# Side-chain substitutions in a nanobody modelled against a phage tail assembly chaperone

## The starting design

The starting design was a 112-residue nanobody (VHH) directed at a phage tail assembly chaperone from Nitrosomonadaceae, possibly a single domain of that protein. All structures and binding outcomes described here were computed, and none was measured.

Target sequence: MTQPKLKITPNPTFQGEVPIGGHGEAEPLVLQITFRHMGKKAARAWLVGMEGSERPAADTLLEIVSGVQDESGVEIPASAAVFEELMDNYPQPFADIVTAWSDFLTGARQKN

Starting nanobody sequence: EVQLVESGGGLVQAGGSLRLSCVASGIGASVNMMAWYRQPPGNERDWVATIVSRLILYADSVKGRFTVSRDNAKNTLYLQMNSLEPEDTATYYCWDLVNRIWGQGTLVTVSS

Predicted complex (target, then binder):
Amino acid sequence: MTQPKLKITPNPTFQGEVPIGGHGEAEPLVLQITFRHMGKKAARAWLVGMEGSERPAADTLLEIVSGVQDESGVEIPASAAVFEELMDNYPQPFADIVTAWSDFLTGARQKN
Amino acid sequence: EVQLVESGGGLVQAGGSLRLSCVASGIGASVNMMAWYRQPPGNERDWVATIVSRLILYADSVKGRFTVSRDNAKNTLYLQMNSLEPEDTATYYCWDLVNRIWGQGTLVTVSS
Repeated sequence: MTQPKLKITPNPTFQGEVPIGGHGEAEPLVLQITFRHMGKKAARAWLVGMEGSERPAADTLLEIVSGVQDESGVEIPASAAVFEELMDNYPQPFADIVTAWSDFLTGARQKN
Repeated sequence: EVQLVESGGGLVQAGGSLRLSCVASGIGASVNMMAWYRQPPGNERDWVATIVSRLILYADSVKGRFTVSRDNAKNTLYLQMNSLEPEDTATYYCWDLVNRIWGQGTLVTVSS
């Protein structure tokens, strides 16, 4: 039985499933997201720098997300337009994505 | 629209304790992604603490003395402040990271 080996400097990205709340669905829809790796010091700086900011939410997501996949399984690059469309069509995708991201950082959510 | 109302401020002697509350109200109100800031008299607003899901971060100046918690059933965020010092004198604000809004603040005065 072979276990994966630890990299001291991890890969620059990782993937995870993010539950996105829909309009009254019994279960959330799942969006596969490719996140940019951040060490805990960088993540702290990002969160603190974002707070009180007037920057658009879509632009702040681009700092932590590099790609998304839809139900077809094809990854497309993250863009402000993709996030703006998500935020227009779903109740709280910004909160859902950032919540999942923080859970991945703390180990409360399992990466792919 | 979401509104934030802070309360619990007052006058306290150095070494004392105080608990602040921030109640979020309105459609879609949540305390899942929140921050505490403070503005000392005549100074700029300083970051105090951030809570995102299970991730809690504190400014170095308050770490070990202040504790953030939440009660989701009441949509209420708390800041427990122990071992208060005169330098903690400030108006304390909560900030909603999702809705990008501030509360009106609650004044804490720590006398020596």

Residues are numbered sequentially along each chain, without an antibody numbering scheme. The nanobody lay across two helical stretches of the target and an adjoining loop. Its CDR1 and CDR2 met the stretch containing Ala95, Thr99, Ser102 and Thr106, while CDR2 and the framework residue Trp47 covered the stretch containing the target's Arg44, Leu47 and Val48. CDR3 reached the target loop running from Glu51 to Arg55.

Each variant carried one mutation and was compared with the incumbent, the best design up to that point. A mutation was carried forward only if it improved on the incumbent.

## The three CDRs on the target surface

Changing valine 52 to alanine in CDR2 likely weakened engagement with the target. Valine had packed against the target's Ser102, whereas alanine only grazed Ser102 and Leu47. Contacts appeared elsewhere, but the binder's Asn32 lost its hydrogen bond to the target's Thr99, and Met33 left the target's Ala95. A lone methyl group was probably too small for the space.

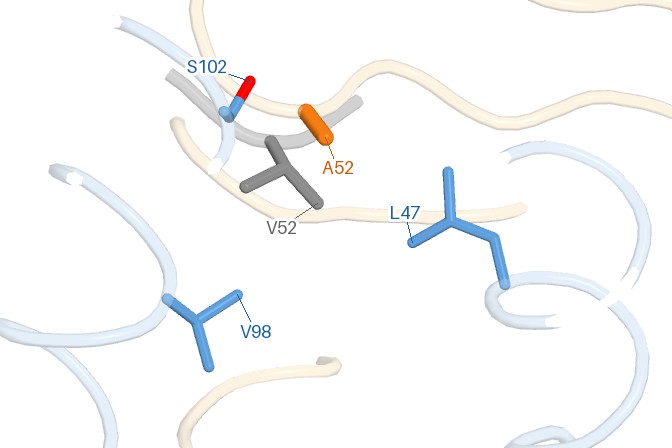
Valine 52 to alanine near the target's Leu47, Val98 and Ser102, with the old side chain gray, the new one orange and target residues blue. Throughout, dashed lines are the polar contacts of just the one model drawn; only those that persist from model to model count as bonds in the text.

Swapping leucine 97 to arginine in CDR3 was predicted to leave a much weaker binder. Leucine had rested against the target's Glu51, and with arginine no reliable binding pose emerged. Although a salt bridge to that glutamate might seem attractive, the site presumably could not accommodate a long, charged side chain.

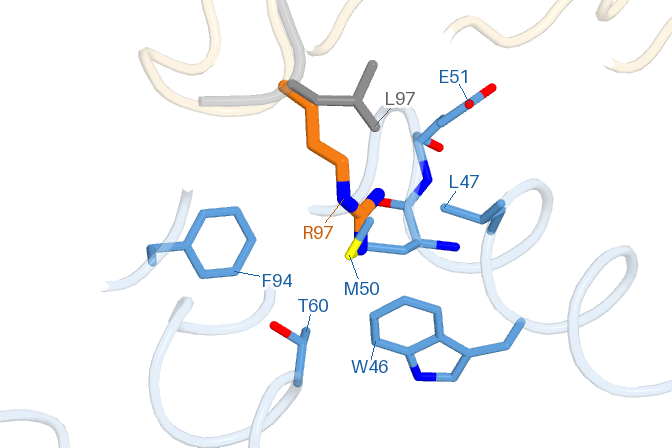
Leucine 97 to arginine, laid onto the earlier design's pose, near the target's Leu47, Met50, Glu51 and Phe94.

The modelled complex suggested that mutating asparagine 32 to leucine in CDR1 loosened binding. The amide's hydrogen bond to the target's Thr99 gave way to simple packing, and the binder's Leu55 lost contact with the target's Ser102. A polar partner apparently suited the threonine better than a hydrocarbon of similar size.

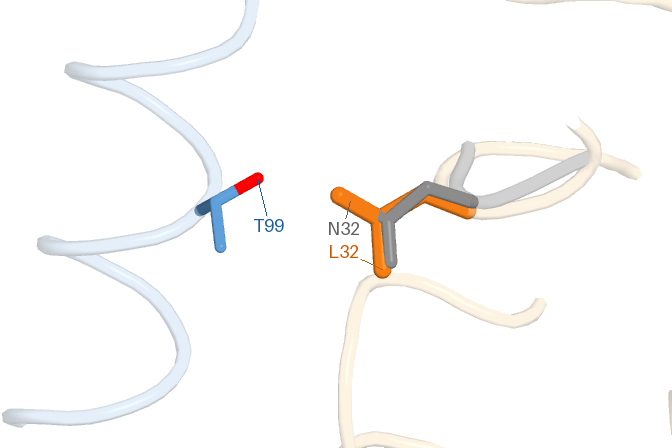
Asparagine 32 to leucine beside the target's Thr99.

The variant taking serine 53 to lysine in CDR2 was expected to bind far less avidly than the incumbent. Serine had hydrogen-bonded to the target's Asp103, while the lysine variant could not be placed with confidence. Lysine complements aspartate in charge, but it was probably too long to replace a close-range hydroxyl contact.

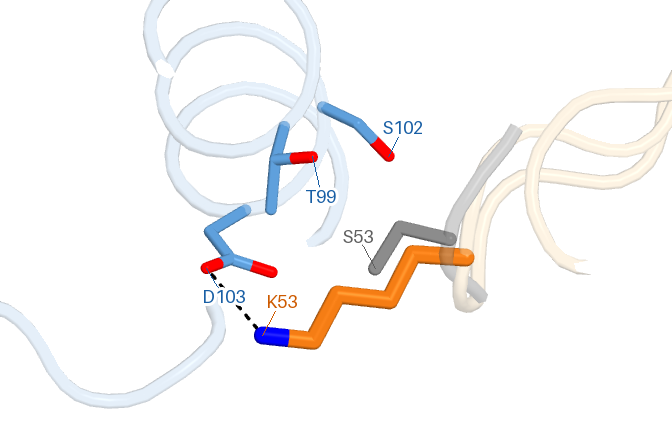
Serine 53 to lysine near the target's Thr99, Ser102 and Asp103.

For valine 52 to tryptophan, the computed change in binding was a large decrease. In place of valine's packing on the target's Ser102, there was no dependable pose. Together with the alanine result, this implied a confined space that valine filled and an indole ring overcrowded.

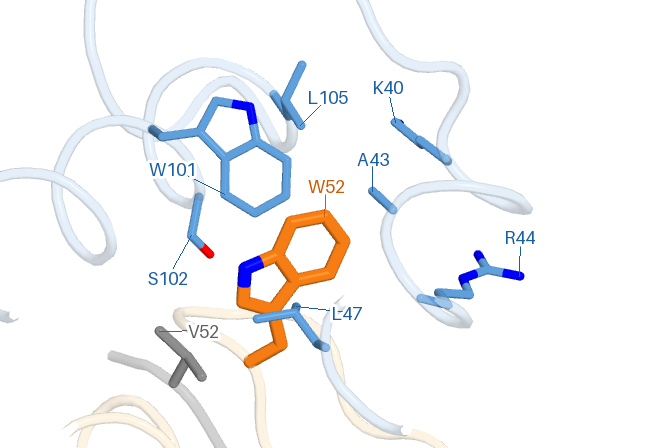
Valine 52 to tryptophan among target residues including Leu47, Trp101, Ser102 and Leu105.

With arginine 100 changed to aspartate in CDR3, engagement likely faded. Arginine had hydrogen-bonded to the backbone of the target's Ser53 and Arg55, whereas aspartate made no persistent contact. Being short and unable to donate hydrogen bonds, the carboxylate could not reproduce those links, which may have accounted for the decline in this design.

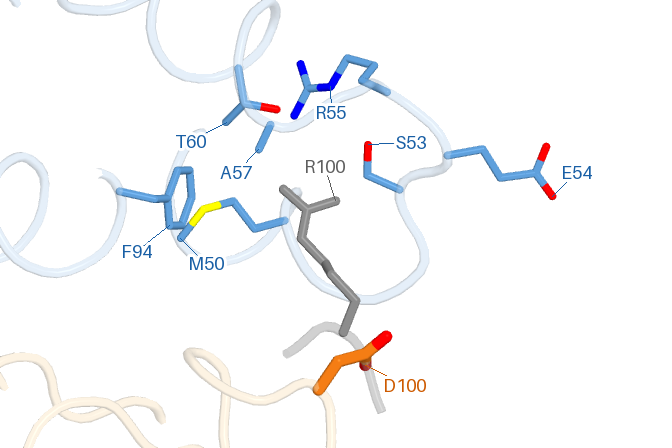
Arginine 100 to aspartate near the target's Ser53, Glu54, Arg55 and Thr60.

## CDR1 and CDR2 against the helices

Converting leucine 55 to aspartate in CDR2 gave a far weaker predicted binder. Leucine had packed on the target's Ser102 and Thr106, and the aspartate variant found no convincing pose. The mutation probably removed useful nonpolar surface while pressing a charge against the helix.

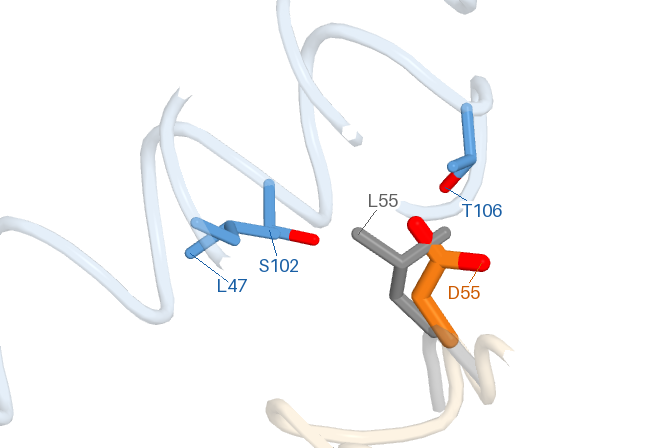
Leucine 55 to aspartate near the target's Leu47, Ser102 and Thr106.

According to the model, mutating methionine 33 to leucine in CDR1 tightened binding, and this variant became the incumbent. Both side chains packed on the target's Ala95 and Val98, and the binder's Leu97 gained contact with the target's Met50. The branched, less flexible leucine may have fitted this nonpolar patch more snugly, although its unchanged partners did not reveal the cause.

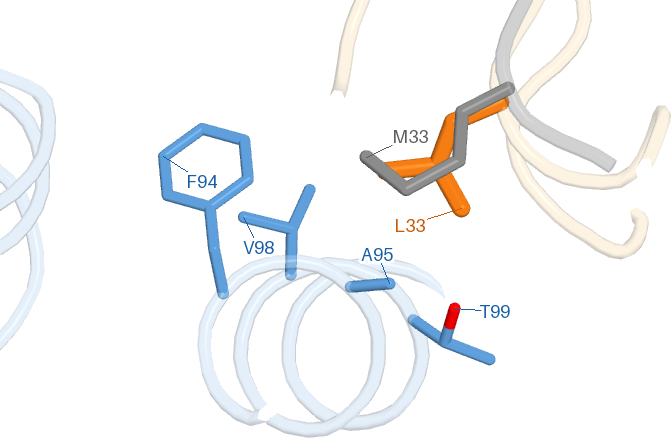
Methionine 33 to leucine near the target's Phe94, Ala95, Val98 and Thr99.

A binder with valine 52 changed to arginine was expected to hold the target far less avidly. In the new incumbent, valine packed on the target's Leu47, Val98 and Ser102 and made a backbone hydrogen bond to Ser102. Arginine yielded no trustworthy pose, again consistent with a small, largely nonpolar cavity.

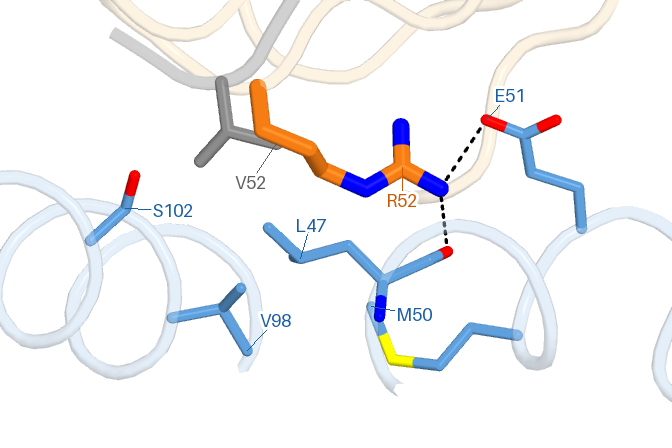
Valine 52 to arginine near the target's Leu47, Glu51, Val98 and Ser102.

Leucine 57 to phenylalanine in CDR2 produced an increase in computed binding and was retained alongside Leu33. The ring kept leucine's contacts with the target's Arg44 and Leu47 and extended to Ala43. The binder's Thr50 also came to rest on that Leu47, although Leu97 lost the target's Met50. The broader side chain plausibly covered more of the helix face.

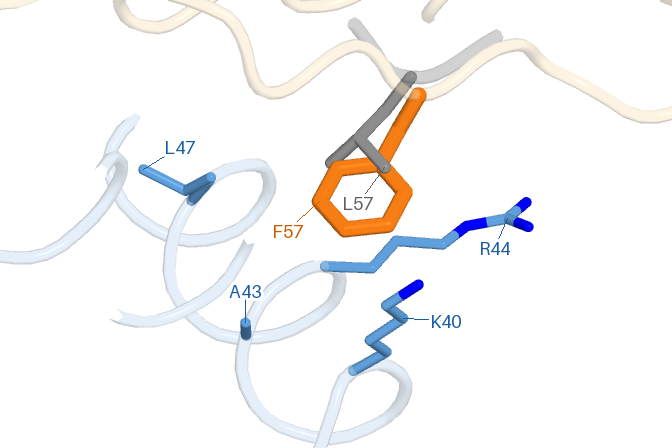
Leucine 57 to phenylalanine against the target's Lys40, Ala43, Arg44 and Leu47.

Mutating arginine 54 to threonine in CDR2 likely intensified engagement, and the variant, which kept Leu33 and Phe57, took over as incumbent. Arginine had only packed on the target's Ala108. Threonine preserved that contact, packed on Thr106, and hydrogen-bonded to Asp103, Thr106 and, through the backbone, Ser102.

Neighbouring binder residues also shifted. Ser53 packed on the target's Thr99, Leu55 gained a backbone hydrogen bond to Ser102, and Leu97 recovered Met50, while Val52 stopped packing on Ser102. The short hydroxyl-bearing side chain seemed to let CDR2 settle against the polar end of the helix.

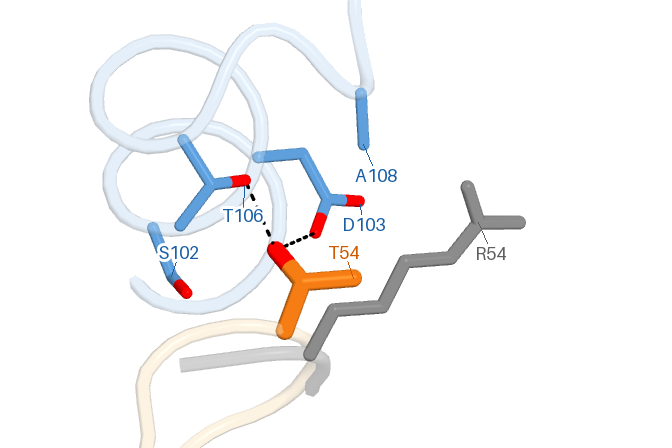
Arginine 54 to threonine near the target's Ser102, Asp103, Thr106 and Ala108.

Swapping leucine 33 to tyrosine was predicted to make the binder much weaker. Leucine's packing on the target's Ala95 and Val98 gave way to an uncertain pose. A patch that had accepted methionine and leucine probably lacked room for a rigid phenol ring.

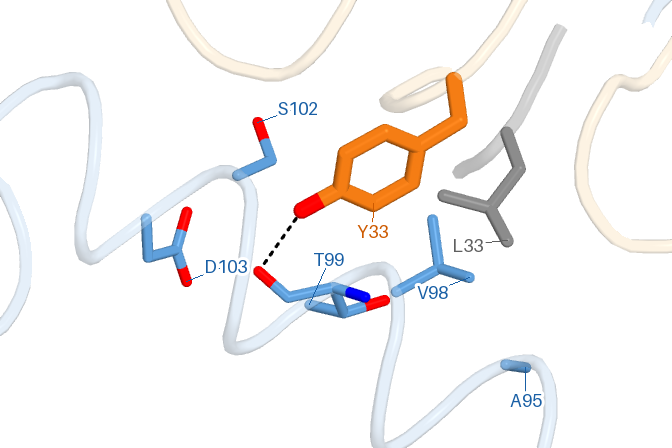
Leucine 33 to tyrosine near the target's Ala95, Val98, Thr99 and Ser102.

## CDR3 and CDR1 contacts

Modelling indicated that arginine 100 to alanine loosened binding relative to the incumbent. Arginine now hydrogen-bonded to the target's Thr60 as well as to the backbone of its Ser53 and Arg55, whereas alanine merely brushed that serine. The binder's Trp95 gained packing on the target's Gly52, apparently without making up for the lost reach.

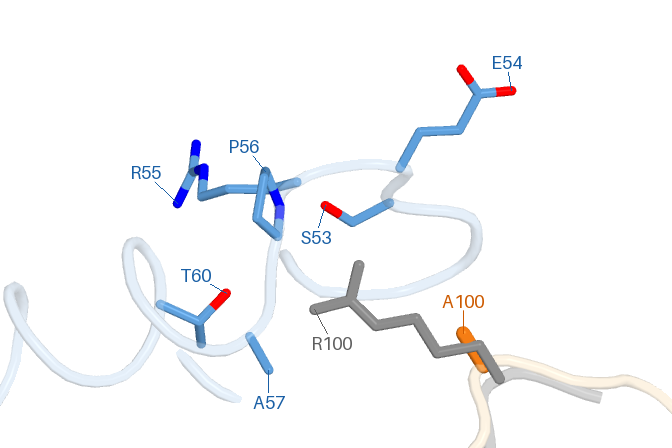
Arginine 100 to alanine near the target's Ser53, Arg55 and Thr60.

The variant taking glycine 28 to threonine in CDR1 was expected to bind about as avidly as the incumbent and was not adopted. Glycine's backbone hydrogen bond to the target's Gln92 was reduced to a glancing contact, suggesting that this bond contributed little.

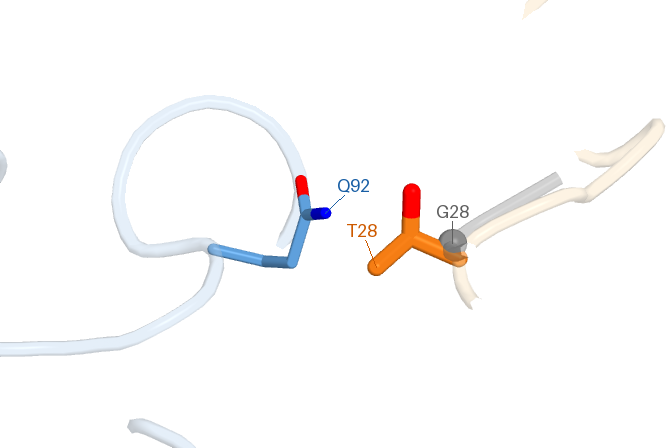
Glycine 28 to threonine beside the target's Gln92.

For leucine 33 to proline, the calculated effect was a decrease in binding. Leucine had packed on the target's Ala95 and Val98, but proline scarcely reached Val98 and Thr99. The binder's Gly28 and Asn32 lost their hydrogen bonds and Ser53 left the target's Thr99, although Val52 gained packing. Proline probably underfilled the patch and may have distorted CDR1.

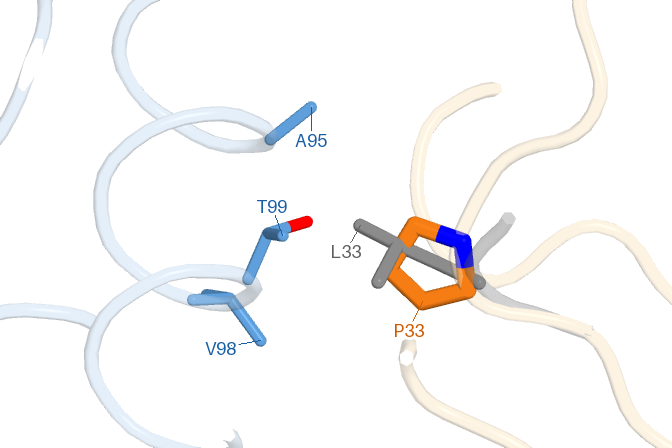
Leucine 33 to proline near the target's Ala95, Val98 and Thr99.

## CDR2 and CDR3 contacts

With leucine 55 changed to glutamate, engagement likely fell sharply. Leucine had been packing on the target's Trp101, Ser102 and Thr106, with a backbone hydrogen bond to Ser102. Like aspartate, glutamate gave no credible pose, so the difficulty was probably the negative charge more than side-chain length.

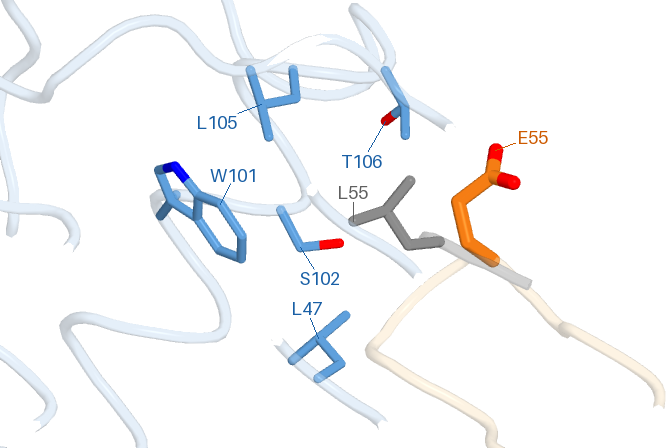
Leucine 55 to glutamate near the target's Leu47, Trp101, Ser102 and Thr106.

Arginine 100 to aspartate, introduced this time into the current incumbent, left a roughly equal predicted binder and was not kept. The hydrogen bonds to the target's Ser53, Arg55 and Thr60 vanished with no lasting replacement. The remodelled interface may have depended less on them, but alanine had been unfavourable in this same background, and the contacts did not explain the difference.

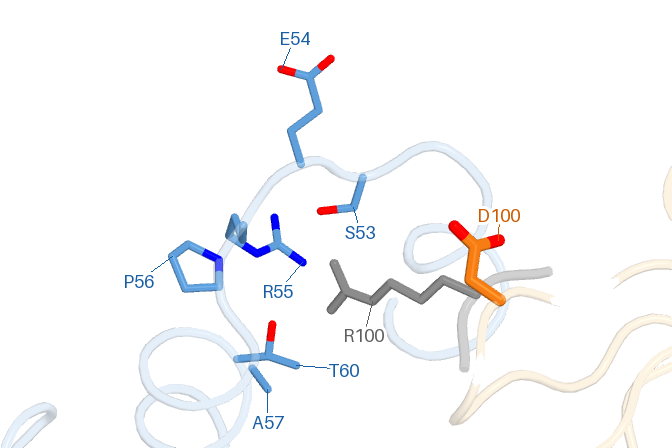
Arginine 100 to aspartate beside the target's Ser53, Glu54, Arg55 and Thr60.

The predicted complex suggested that tyrosine 58 to phenylalanine in CDR2 left binding essentially unchanged, so the incumbent stood. Either ring only skimmed the target's Arg44, making the hydroxyl appear dispensable. Elsewhere, the binder's Arg100 exchanged a hydrogen bond to the backbone of the target's Arg55 for one to that of Met50, and Gly28 lost its bond to the target's Gln92.

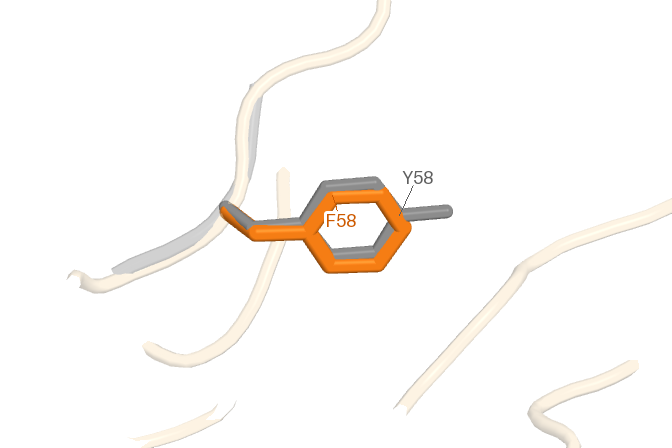
Tyrosine 58 to phenylalanine, with no target residue close enough to be drawn.

The binder with phenylalanine 57 changed to glutamate was expected to bind far less avidly than the incumbent. The ring had spanned the target's Lys40, Ala43, Arg44 and Leu47, whereas glutamate retained only Arg44 and Leu47 and formed no salt bridge. Smaller gains and losses occurred elsewhere. Despite its basic residues, this surface seemed to favour nonpolar coverage over an opposite charge.

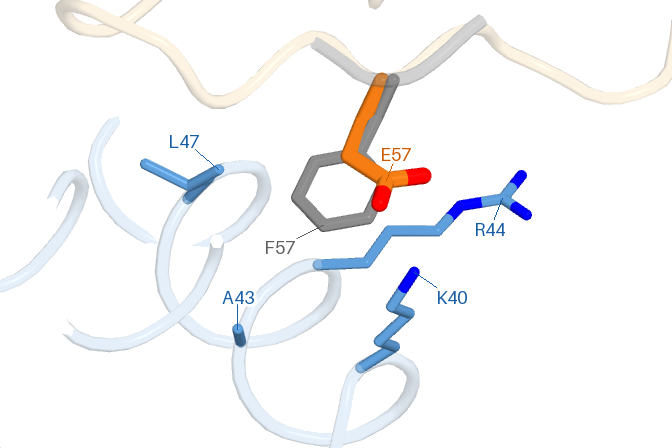
Phenylalanine 57 to glutamate against the target's Lys40, Ala43, Arg44 and Leu47.

## The final interface

The best design combined methionine 33 to leucine, leucine 57 to phenylalanine and arginine 54 to threonine. Its interface was modelled with confidence, and it was predicted to bind far better than the starting design.

Final nanobody sequence: EVQLVESGGGLVQAGGSLRLSCVASGIGASVNLMAWYRQPPGNERDWVATIVSTLIFYADSVKGRFTVSRDNAKNTLYLQMNSLEPEDTATYYCWDLVNRIWGQGTLVTVSS

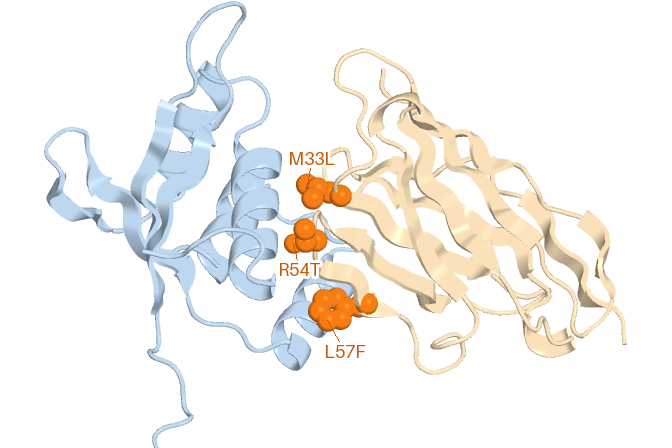
The whole final complex, with the target pale blue, the binder pale orange and the side chains that differ from the start shown as orange spheres.

The predictions favoured closely fitted nonpolar side chains against the target's helices. On the binder, these were leucine at 33 against Ala95 and Val98, valine at 52 against Leu47, leucine at 55 against Trp101, Ser102 and Thr106, and leucine at 97 against Met50 and Phe94. At 57 they favoured an aromatic ring along the helix face from the target's Lys40 to Leu47.

The target's polar patch around Thr99, Asp103 and Thr106 was best matched by short, neutral hydrogen-bonding residues: the binder's Asn32, Ser53 and Thr54. Arginine was the safest choice at binder position 100, though the evidence was mixed, and positions 28 and 58 tolerated the mutations tried. Framework contacts, including Trp47 on the target's Arg44 and Val48 and a salt bridge from Asp60 to Arg44, were present but untested.

The predictions argued against large side chains at binder positions 33 and 52, proline at 33, alanine at 52 or 100, leucine at 32, and acidic residues at 55 or 57. Long basic residues at 52, 53 and 97 were also disfavoured. Overall, fit and short-range hydrogen bonding appeared to matter more to this target than adding a charge opposite to a nearby one.